# Tuning a minibinder against a bacterial DDH domain protein

The target is a bacterial DDH domain-containing protein, and the sequence here may be just one domain of it. Its binding site is mostly helical, with hydrophobic side chains bordered by loops and charged residues.

Target sequence: MSNQKEQQILQQIEGSSSVLICLPENPSTDAIASGLALAAVVEKKNKRCKVVSHGFEMPSNHGFLPKSNEIYDDLSALKKFIITVDLTKTSVEELSYNIEDEALKIYLSPKDGYFTDEDVSTESGDYSFDLIIVIDSPSLDALGRVYEFNADFFYHTPIINIDHDIENDHFGQIDLVQITATSTSEIVFELIKDWGEEILDEYIATNLLSGMISKTKSFQSGSVTPRSLSIASHLISQGARREDIVKHLYQSKKISTLKLWGRVLSKLEVDKEQKIVWSVLTSEDFDSKDVTDEDVPDIIDELIINTPDARNVFILSDKGAGGTDEVHAWVSVAPYINARELFASFKAEGTEHFVSFSSKMPAADIKSEILKRLREQTNKSE

Starting binder, 65 residues: SKQALLDVIQKLVDEAIRSDNKATVLPVIEFILEFVMLADAGDPEIVQKARDGIEEFRRAYAASQ

The predicted pose of the binder on its target:
Amino acid sequence: MSNQKEQQILQQIEGSSSVLICLPENPSTDAIASGLALAAVVEKKNKRCKVVSHGFEMPSNHGFLPKSNEIYDDLSALKKFIITVDLTKTSVEELSYNIEDEALKIYLSPKDGYFTDEDVSTESGDYSFDLIIVIDSPSLDALGRVYEFNADFFYHTPIINIDHDIENDHFGQIDLVQITATSTSEIVFELIKDWGEEILDEYIATNLLSGMISKTKSFQSGSVTPRSLSIASHLISQGARREDIVKHLYQSKKISTLKLWGRVLSKLEVDKEQKIVWSVLTSEDFDSKDVTDEDVPDIIDELIINTPDARNVFILSDKGAGGTDEVHAWVSVAPYINARELFASFKAEGTEHFVSFSSKMPAADIKSEILKRLREQTNKSE
Amino acid sequence: SKQALLDVIQKLVDEAIRSDNKATVLPVIEFILEFVMLADAGDPEIVQKARDGIEEFRRAYAASQ
Repeated sequence: MSNQKEQQILQQIEGSSSVLICLPENPSTDAIASGLALAAVVEKKNKRCKVVSHGFEMPSNHGFLPKSNEIYDDLSALKKFIITVDLTKTSVEELSYNIEDEALKIYLSPKDGYFTDEDVSTESGDYSFDLIIVIDSPSLDALGRVYEFNADFFYHTPIINIDHDIENDHFGQIDLVQITATSTSEIVFELIKDWGEEILDEYIATNLLSGMISKTKSFQSGSVTPRSLSIASHLISQGARREDIVKHLYQSKKISTLKLWGRVLSKLEVDKEQKIVWSVLTSEDFDSKDVTDEDVPDIIDELIINTPDARNVFILSDKGAGGTDEVHAWVSVAPYINARELFASFKAEGTEHFVSFSSKMPAADIKSEILKRLREQTNKSE
Repeated sequence: SKQALLDVIQKLVDEAIRSDNKATVLPVIEFILEFVMLADAGDPEIVQKARDGIEEFRRAYAASQ
């Protein structure tokens, strides 16, 4: 049986004319994908639907998501500018317009008499949305200026809140918050699955599968459940473009990356007391032409996510002793460490928390120096 | 190809089992193989290979304790 909240949400959408979907600032892949999927479903129900995220810029690897160019970066862009022509004295015989050199000219031909400047007025319109759906956001404050500058609109418009985060503050008139779901895309699938046999199409399925797959980077063990596998299998059967998802979002999970993972894991070293995790790759680890170190930054990200005691992570790549190659290092540090300052003597480039550099020093000497510097920071205990 | 993926899954498991730090490796190999299961959920053979790989690693980890 469907959840009563899910039935209430369907009824609210069916009773609406125009739906605004709000994502938080800096939305996750799951937020983007589930928002676009729900918007497409709302449009299939013959409702106007728009998606907004304050300051939104589409991540470079997300352009393949169906309707990805339909997310607005500001709510004010959805207001209409209204030109009103008074017709009490003079009626219109013909209306036409031209757009020419960055100007719009509107031509009104009167049936009788003339129009004058006094017959024309202008105003900024209001928003025409009669339902708000907030997706993957723990609060209204997380919407940023979309909420801050439009609080009256949010106060007077029904709000549906859809999320899986335990920190959600339940700000909606209807709160569909499922902390046991692995993704918001999973919640959206369960919400819409009974709304019609033709509701899921290849594009909606691609978005929902993208959101679900993106959450496998979650810290929590067991991010894949029997339920999530069943949903993913169903979405694939409905035509989800699995190859596009892997290609654009997770190129690091291709066969060459899996081979690199094996080598990193087989050589993984741990300092449990100082919470340092590292691996040193040698030329033997690159004996196949399809194994490269291009994906090392992604591997470091996944080590940090999946190894809670790994506060500092580094990988060294030593491709050849006699060649022109230098040893390359990638170093991620704990939040209280400035990696650029700590490794400035290596001319390290990157952020305060993640740097890379190359050196002609032997890999063993670089390893010892990185460990020494990291251990000195940990002993300061700040 | 499918066979190349199946072979790489097995090699990944074999390499992970050689780690001296299986406690640290466990959540990572679970993540990698769970991602493969989700990405290839429409292919039961790939899903089963990845699941079997996780269980093979877990047995090796338990044996090392």

The binder lays two helices across the site, both touching target W261. Helix 1 runs past the target's positive K259 and R263, while helix 2 extends from target L265 toward I213. All structures and binding effects described here come from computation rather than experiment. Each mutant is built on the current lead, initially the starting binder, and compared with it.

## 1. E15->L/A39->W

Binder E15, in helix 1, rests on target G262, while A39, in helix 2, grazes target I213, I236, R242 and V246. Does E15->L/A39->W improve or worsen binding?

Prediction: Neither; it looks neutral.

The leucine touches target G262 and S266, and the tryptophan only brushes target S218 and K254. The added bulk probably buries little useful surface. The starting binder stays.

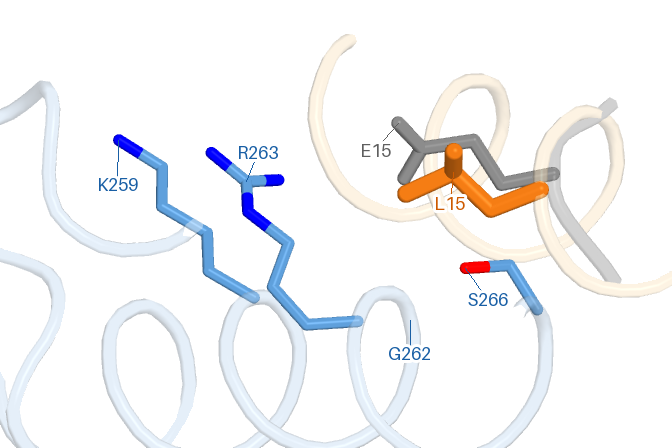
E15->L near target G262 and S266, with the old side chain gray, the new one orange and target residues blue. Dashes in these pictures mark polar contacts in a single prediction; some don't hold up in repeat predictions, and the text doesn't count them.

## 2. L12->Q

Binder L12, in helix 1, lies against target W261. Does L12->Q push affinity up or down?

Prediction: Down.

The mutant has no reliable modelled pose and is dropped. A polar amide is probably a poor substitute for leucine against a tryptophan ring, since burying it costs hydrogen bonds to water.

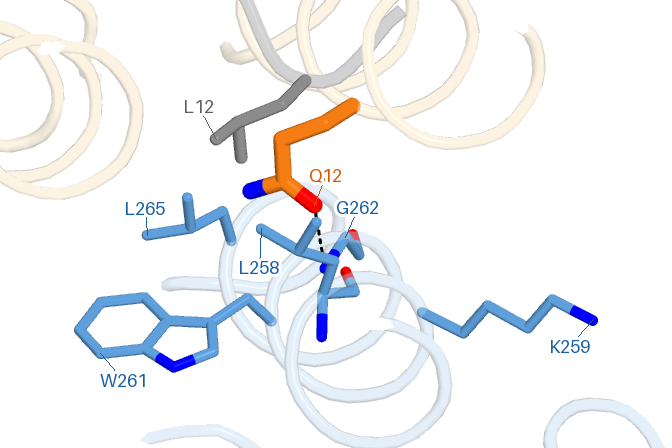
L12->Q beside target L258, W261 and L265.

## 3. L12->Y/E34->L

Binder L12 contacts target W261, and E34, in helix 2, contacts target V224. Can L12->Y/E34->L out-bind the current lead?

Prediction: No, it falls short.

Again the binder cannot be placed with confidence. Either mutation could be responsible, but alongside the glutamine result, this suggests that position 12 prefers a nonpolar side chain of leucine's size.

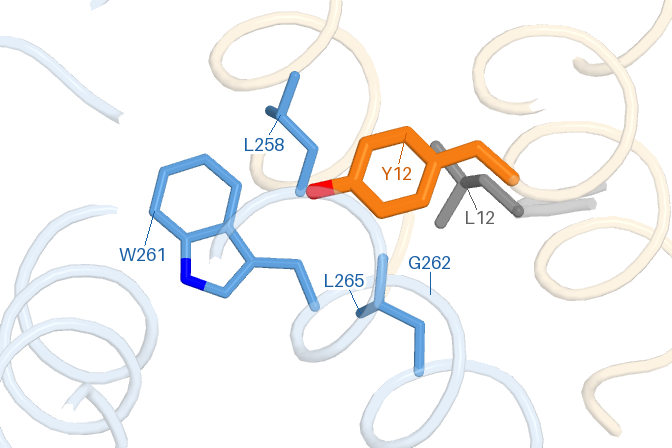
L12->Y beside target W261, G262 and L265.

## 4. A41->I

Binder A41, in the loop after helix 2, sits against target A232 and S233. What does A41->I do to affinity?

Prediction: It leaves it about unchanged.

The isoleucine finds no lasting partner, while binder D40 gains a salt bridge to target K254 and binder F35 reaches target F219. Gains and losses may cancel, and alanine stays.

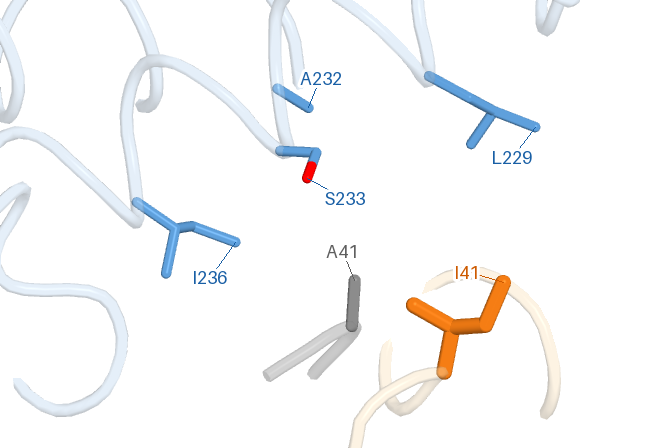
A41->I near target A232, S233 and I236.

## 5. I32->V

Binder I32, in helix 2, presses on target W261. Does I32->V strengthen or weaken binding?

Prediction: Neither; the two look alike.

Valine is one carbon smaller but still reaches target W261, which may be why the trim is tolerated. The current lead is unchanged.

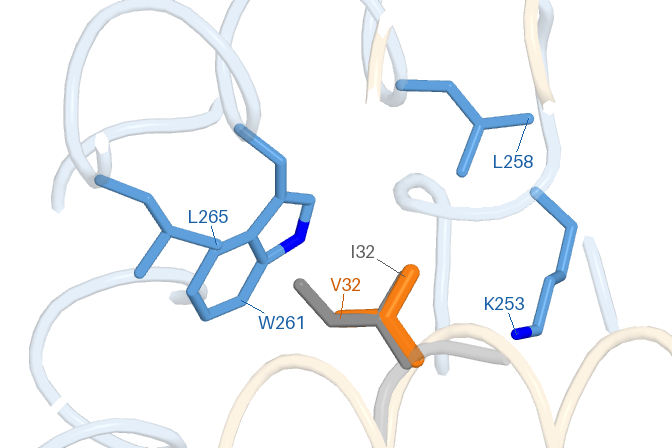
I32->V beside target K253, L258 and W261.

## 6. V8->A/I32->L

Binder V8, in helix 1, nestles among target I255, L258 and K259, while I32 meets target W261. Does V8->A/I32->L move affinity up or down?

Prediction: Up, by a large margin.

This mutant becomes the current lead. The alanine only skims target I255 and L258, and the leucine keeps the contact with target W261. Binder E34 also gains a hydrogen bond to target S223.

Both mutations replace beta-branched residues with better helix formers, and the smaller residue at position 8 may let the helices settle more comfortably. Neither is tested alone, so the credit belongs to the pair.

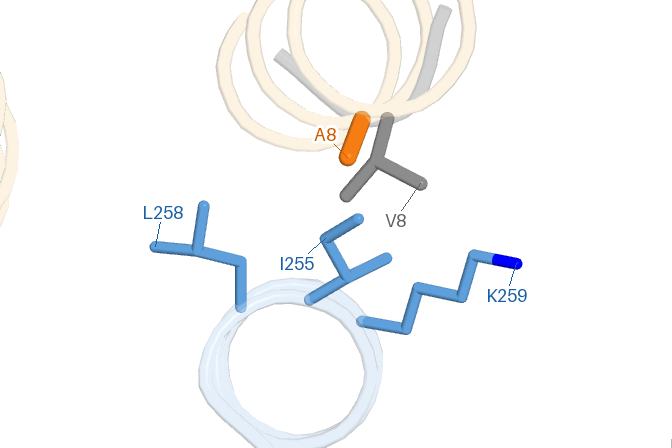
V8->A beside target I255, L258 and K259.

## 7. T24->V/L38->M

Near opposite ends of binder helix 2, T24 touches target L268, V270 and T307, and L38 touches target I213, T216, V224 and S228. Can T24->V/L38->M beat the current lead?

Prediction: No, it falls far short.

No dependable pose emerges, so contacts cannot explain the loss. The swaps look mild, but one removes a hydroxyl and the other trades a branched side chain for a longer, more flexible one. Either might matter.

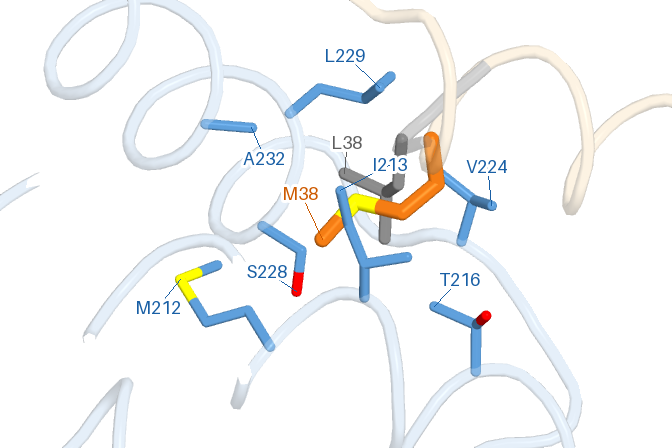
L38->M among target I213, T216, V224 and S228.

## 8. E15->G

In the current lead, binder E15 rests on target G262 and engages target R263 through a salt bridge and a hydrogen bond to its backbone. What does E15->G do to affinity?

Prediction: It raises it.

Binder G15 forms a backbone-to-backbone hydrogen bond with target S266, and binder D7 gains a salt bridge to target K259. Glycine usually costs helix stability, but removing the side chain may let the backbones approach more closely. That would also fit the earlier tie with leucine here. The mutation is carried forward.

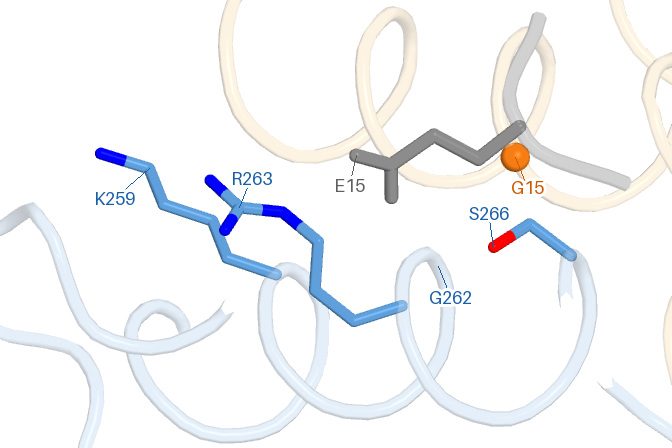
E15->G near target G262, R263 and S266.

## 9. L32->Y/L38->R

Binder L32 now contacts target K253 and W261, while L38 lies among target I213, T216, V224, S228 and L229. Does L32->Y/L38->R improve or worsen binding?

Prediction: It worsens it greatly.

The pose is too uncertain to read, and the pair is dropped. Tyrosine may crowd target W261, and arginine would bring a charge into a largely nonpolar patch.

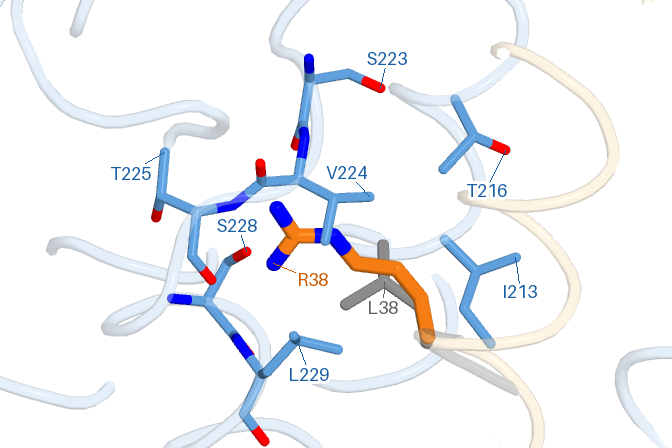
L38->R near target I213, V224 and L229, with the mutant overlaid on the earlier design's pose.

## 10. L38->M/A41->I

Binder L38 occupies that same patch around target I213 and V224, and A41 touches target A232 and S233. Does L38->M/A41->I push affinity up or down?

Prediction: Down, sharply.

The methionine leaves the patch for target R242, contacting it and forming a backbone hydrogen bond, while the isoleucine meets target I236. Since A41->I alone is neutral in the starting binder and both mutants carrying L38->M fare badly, methionine is the likelier cause, though it is never tested alone.

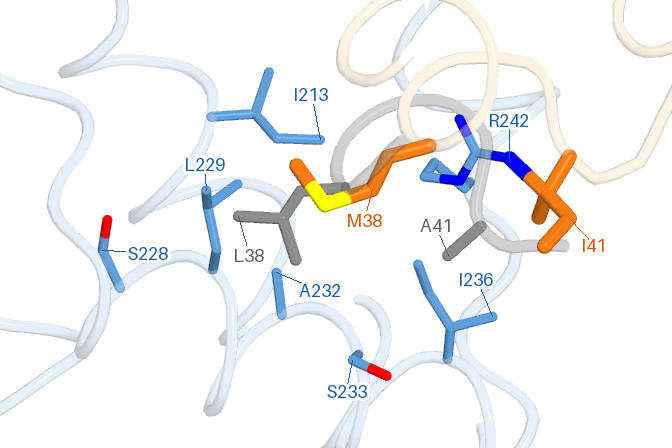
L38->M/A41->I near target I213, A232, I236 and R242.

## 11. N21->Y

Binder N21, in the loop between helices 1 and 2, hydrogen-bonds to the backbone of target L268 and touches target V270. Can N21->Y out-bind the current lead?

Prediction: No, it ties.

The tyrosine gives up the hydrogen bond and lies against target E269 and V270. Broader packing may offset the lost polar contact. Asparagine stays.

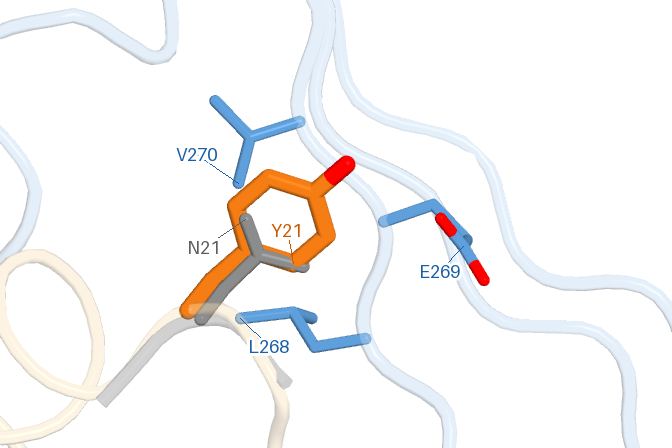
N21->Y beside target L268, E269 and V270.

## 12. A41->Y/G42->T

In the loop after helix 2, binder A41 meets target A232 and S233, and G42 lightly brushes target S233 and I236. What does A41->Y/G42->T do to affinity?

Prediction: It lowers it a great deal.

Neither new residue holds a steady contact, and binder F31 and L32 both lose touch with target K253. Bulkier residues, or the loss of glycine's flexibility, may distort the loop and disturb helix 2. Neither mutation is kept.

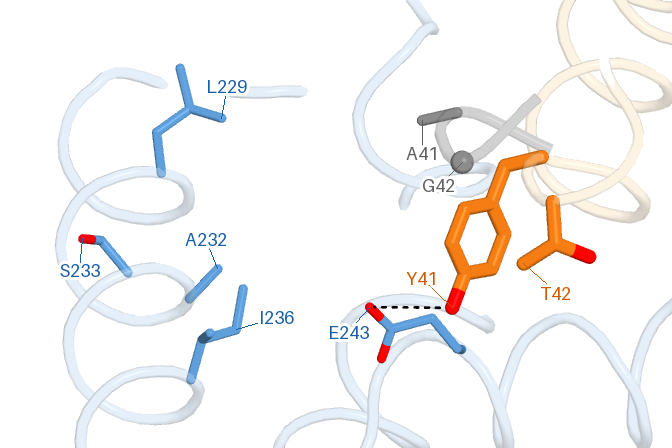
A41->Y/G42->T near target A232, S233 and I236.

## 13. K11->E/F31->Y

Binder K11, in helix 1, lies against target K259. In helix 2, F31 touches target T216, K217, K253, E302 and N306. Does K11->E/F31->Y help or hurt binding?

Prediction: It helps.

The glutamate forms salt bridges with target K259 and R263, putting an opposite charge where a like one sat. The tyrosine stays against target K217, E302 and N306 and adds a hydrogen bond to that E302. The pose shifts too, bringing binder L38 and A39 onto target Y250, while binder D7 loses its salt bridge.

Both mutations plausibly suit their surroundings, but their contributions cannot be separated. Both join the current lead.

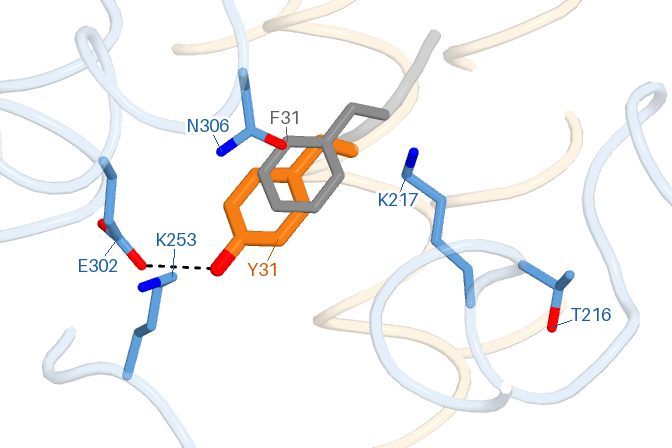
F31->Y among target K217, E302 and N306.

## 14. A16->V/A39->M

Binder A16, in helix 1, just reaches target G262 and L265, and A39 now rests on target Y250. Does A16->V/A39->M send affinity up or down?

Prediction: Down.

The valine contacts target L265, and the methionine reaches target I213, R242 and V246. However, the pose shifts, breaking binder E11's salt bridge to target K259 and binder G15's backbone bond to target S266. The new packing probably fails to repay those losses, and the pair is dropped.

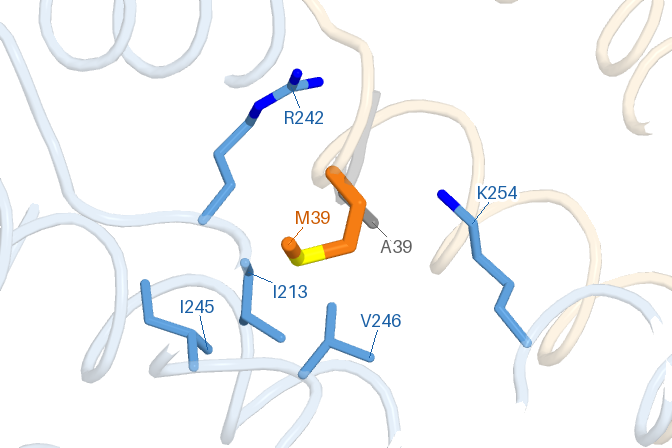
A39->M near target I213, R242 and V246, with the old binder overlaid on the new pose.

## What this target wants from a binder

The best design overall is mutant 13, which carries V8->A/K11->E/E15->G/F31->Y/I32->L and is predicted to bind far better than the start.

Final sequence: SKQALLDAIQELVDGAIRSDNKATVLPVIEYLLEFVMLADAGDPEIVQKARDGIEEFRRAYAASQ

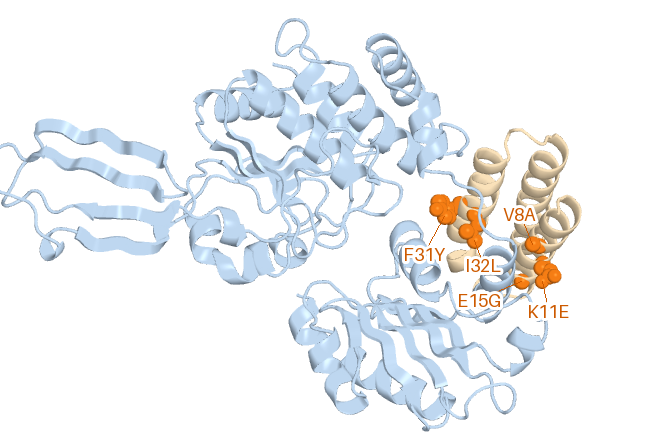
The final complex, with the target pale blue, the binder pale orange and side chains that differ from the start as orange spheres.

The predictions favor a core of medium-sized aliphatic side chains, with binder L12, V28 and L32 gathered around target W261. Beside them, binder L5 covers target I255, V25 covers target L265 and L268, and F35 covers target Y250 and K253.

Along binder helix 1, they favor small residues at the closest approach, alanine at 8 and glycine at 15, and an acid at 11 facing target K259 and R263. Along helix 2, they favor tyrosine at 31, able to hydrogen-bond to target E302, and leucine at 38. Of these five preferences, only glycine rests on a single mutation.

The predictions argue against glutamine at binder position 12. With the caution due to paired mutations, they also discourage tyrosine at 12 or 32, methionine or arginine at 38, and enlarging 41 and 42, or 16 and 39, together. Close fit and matched charge appear to serve this site better than added hydrophobic bulk.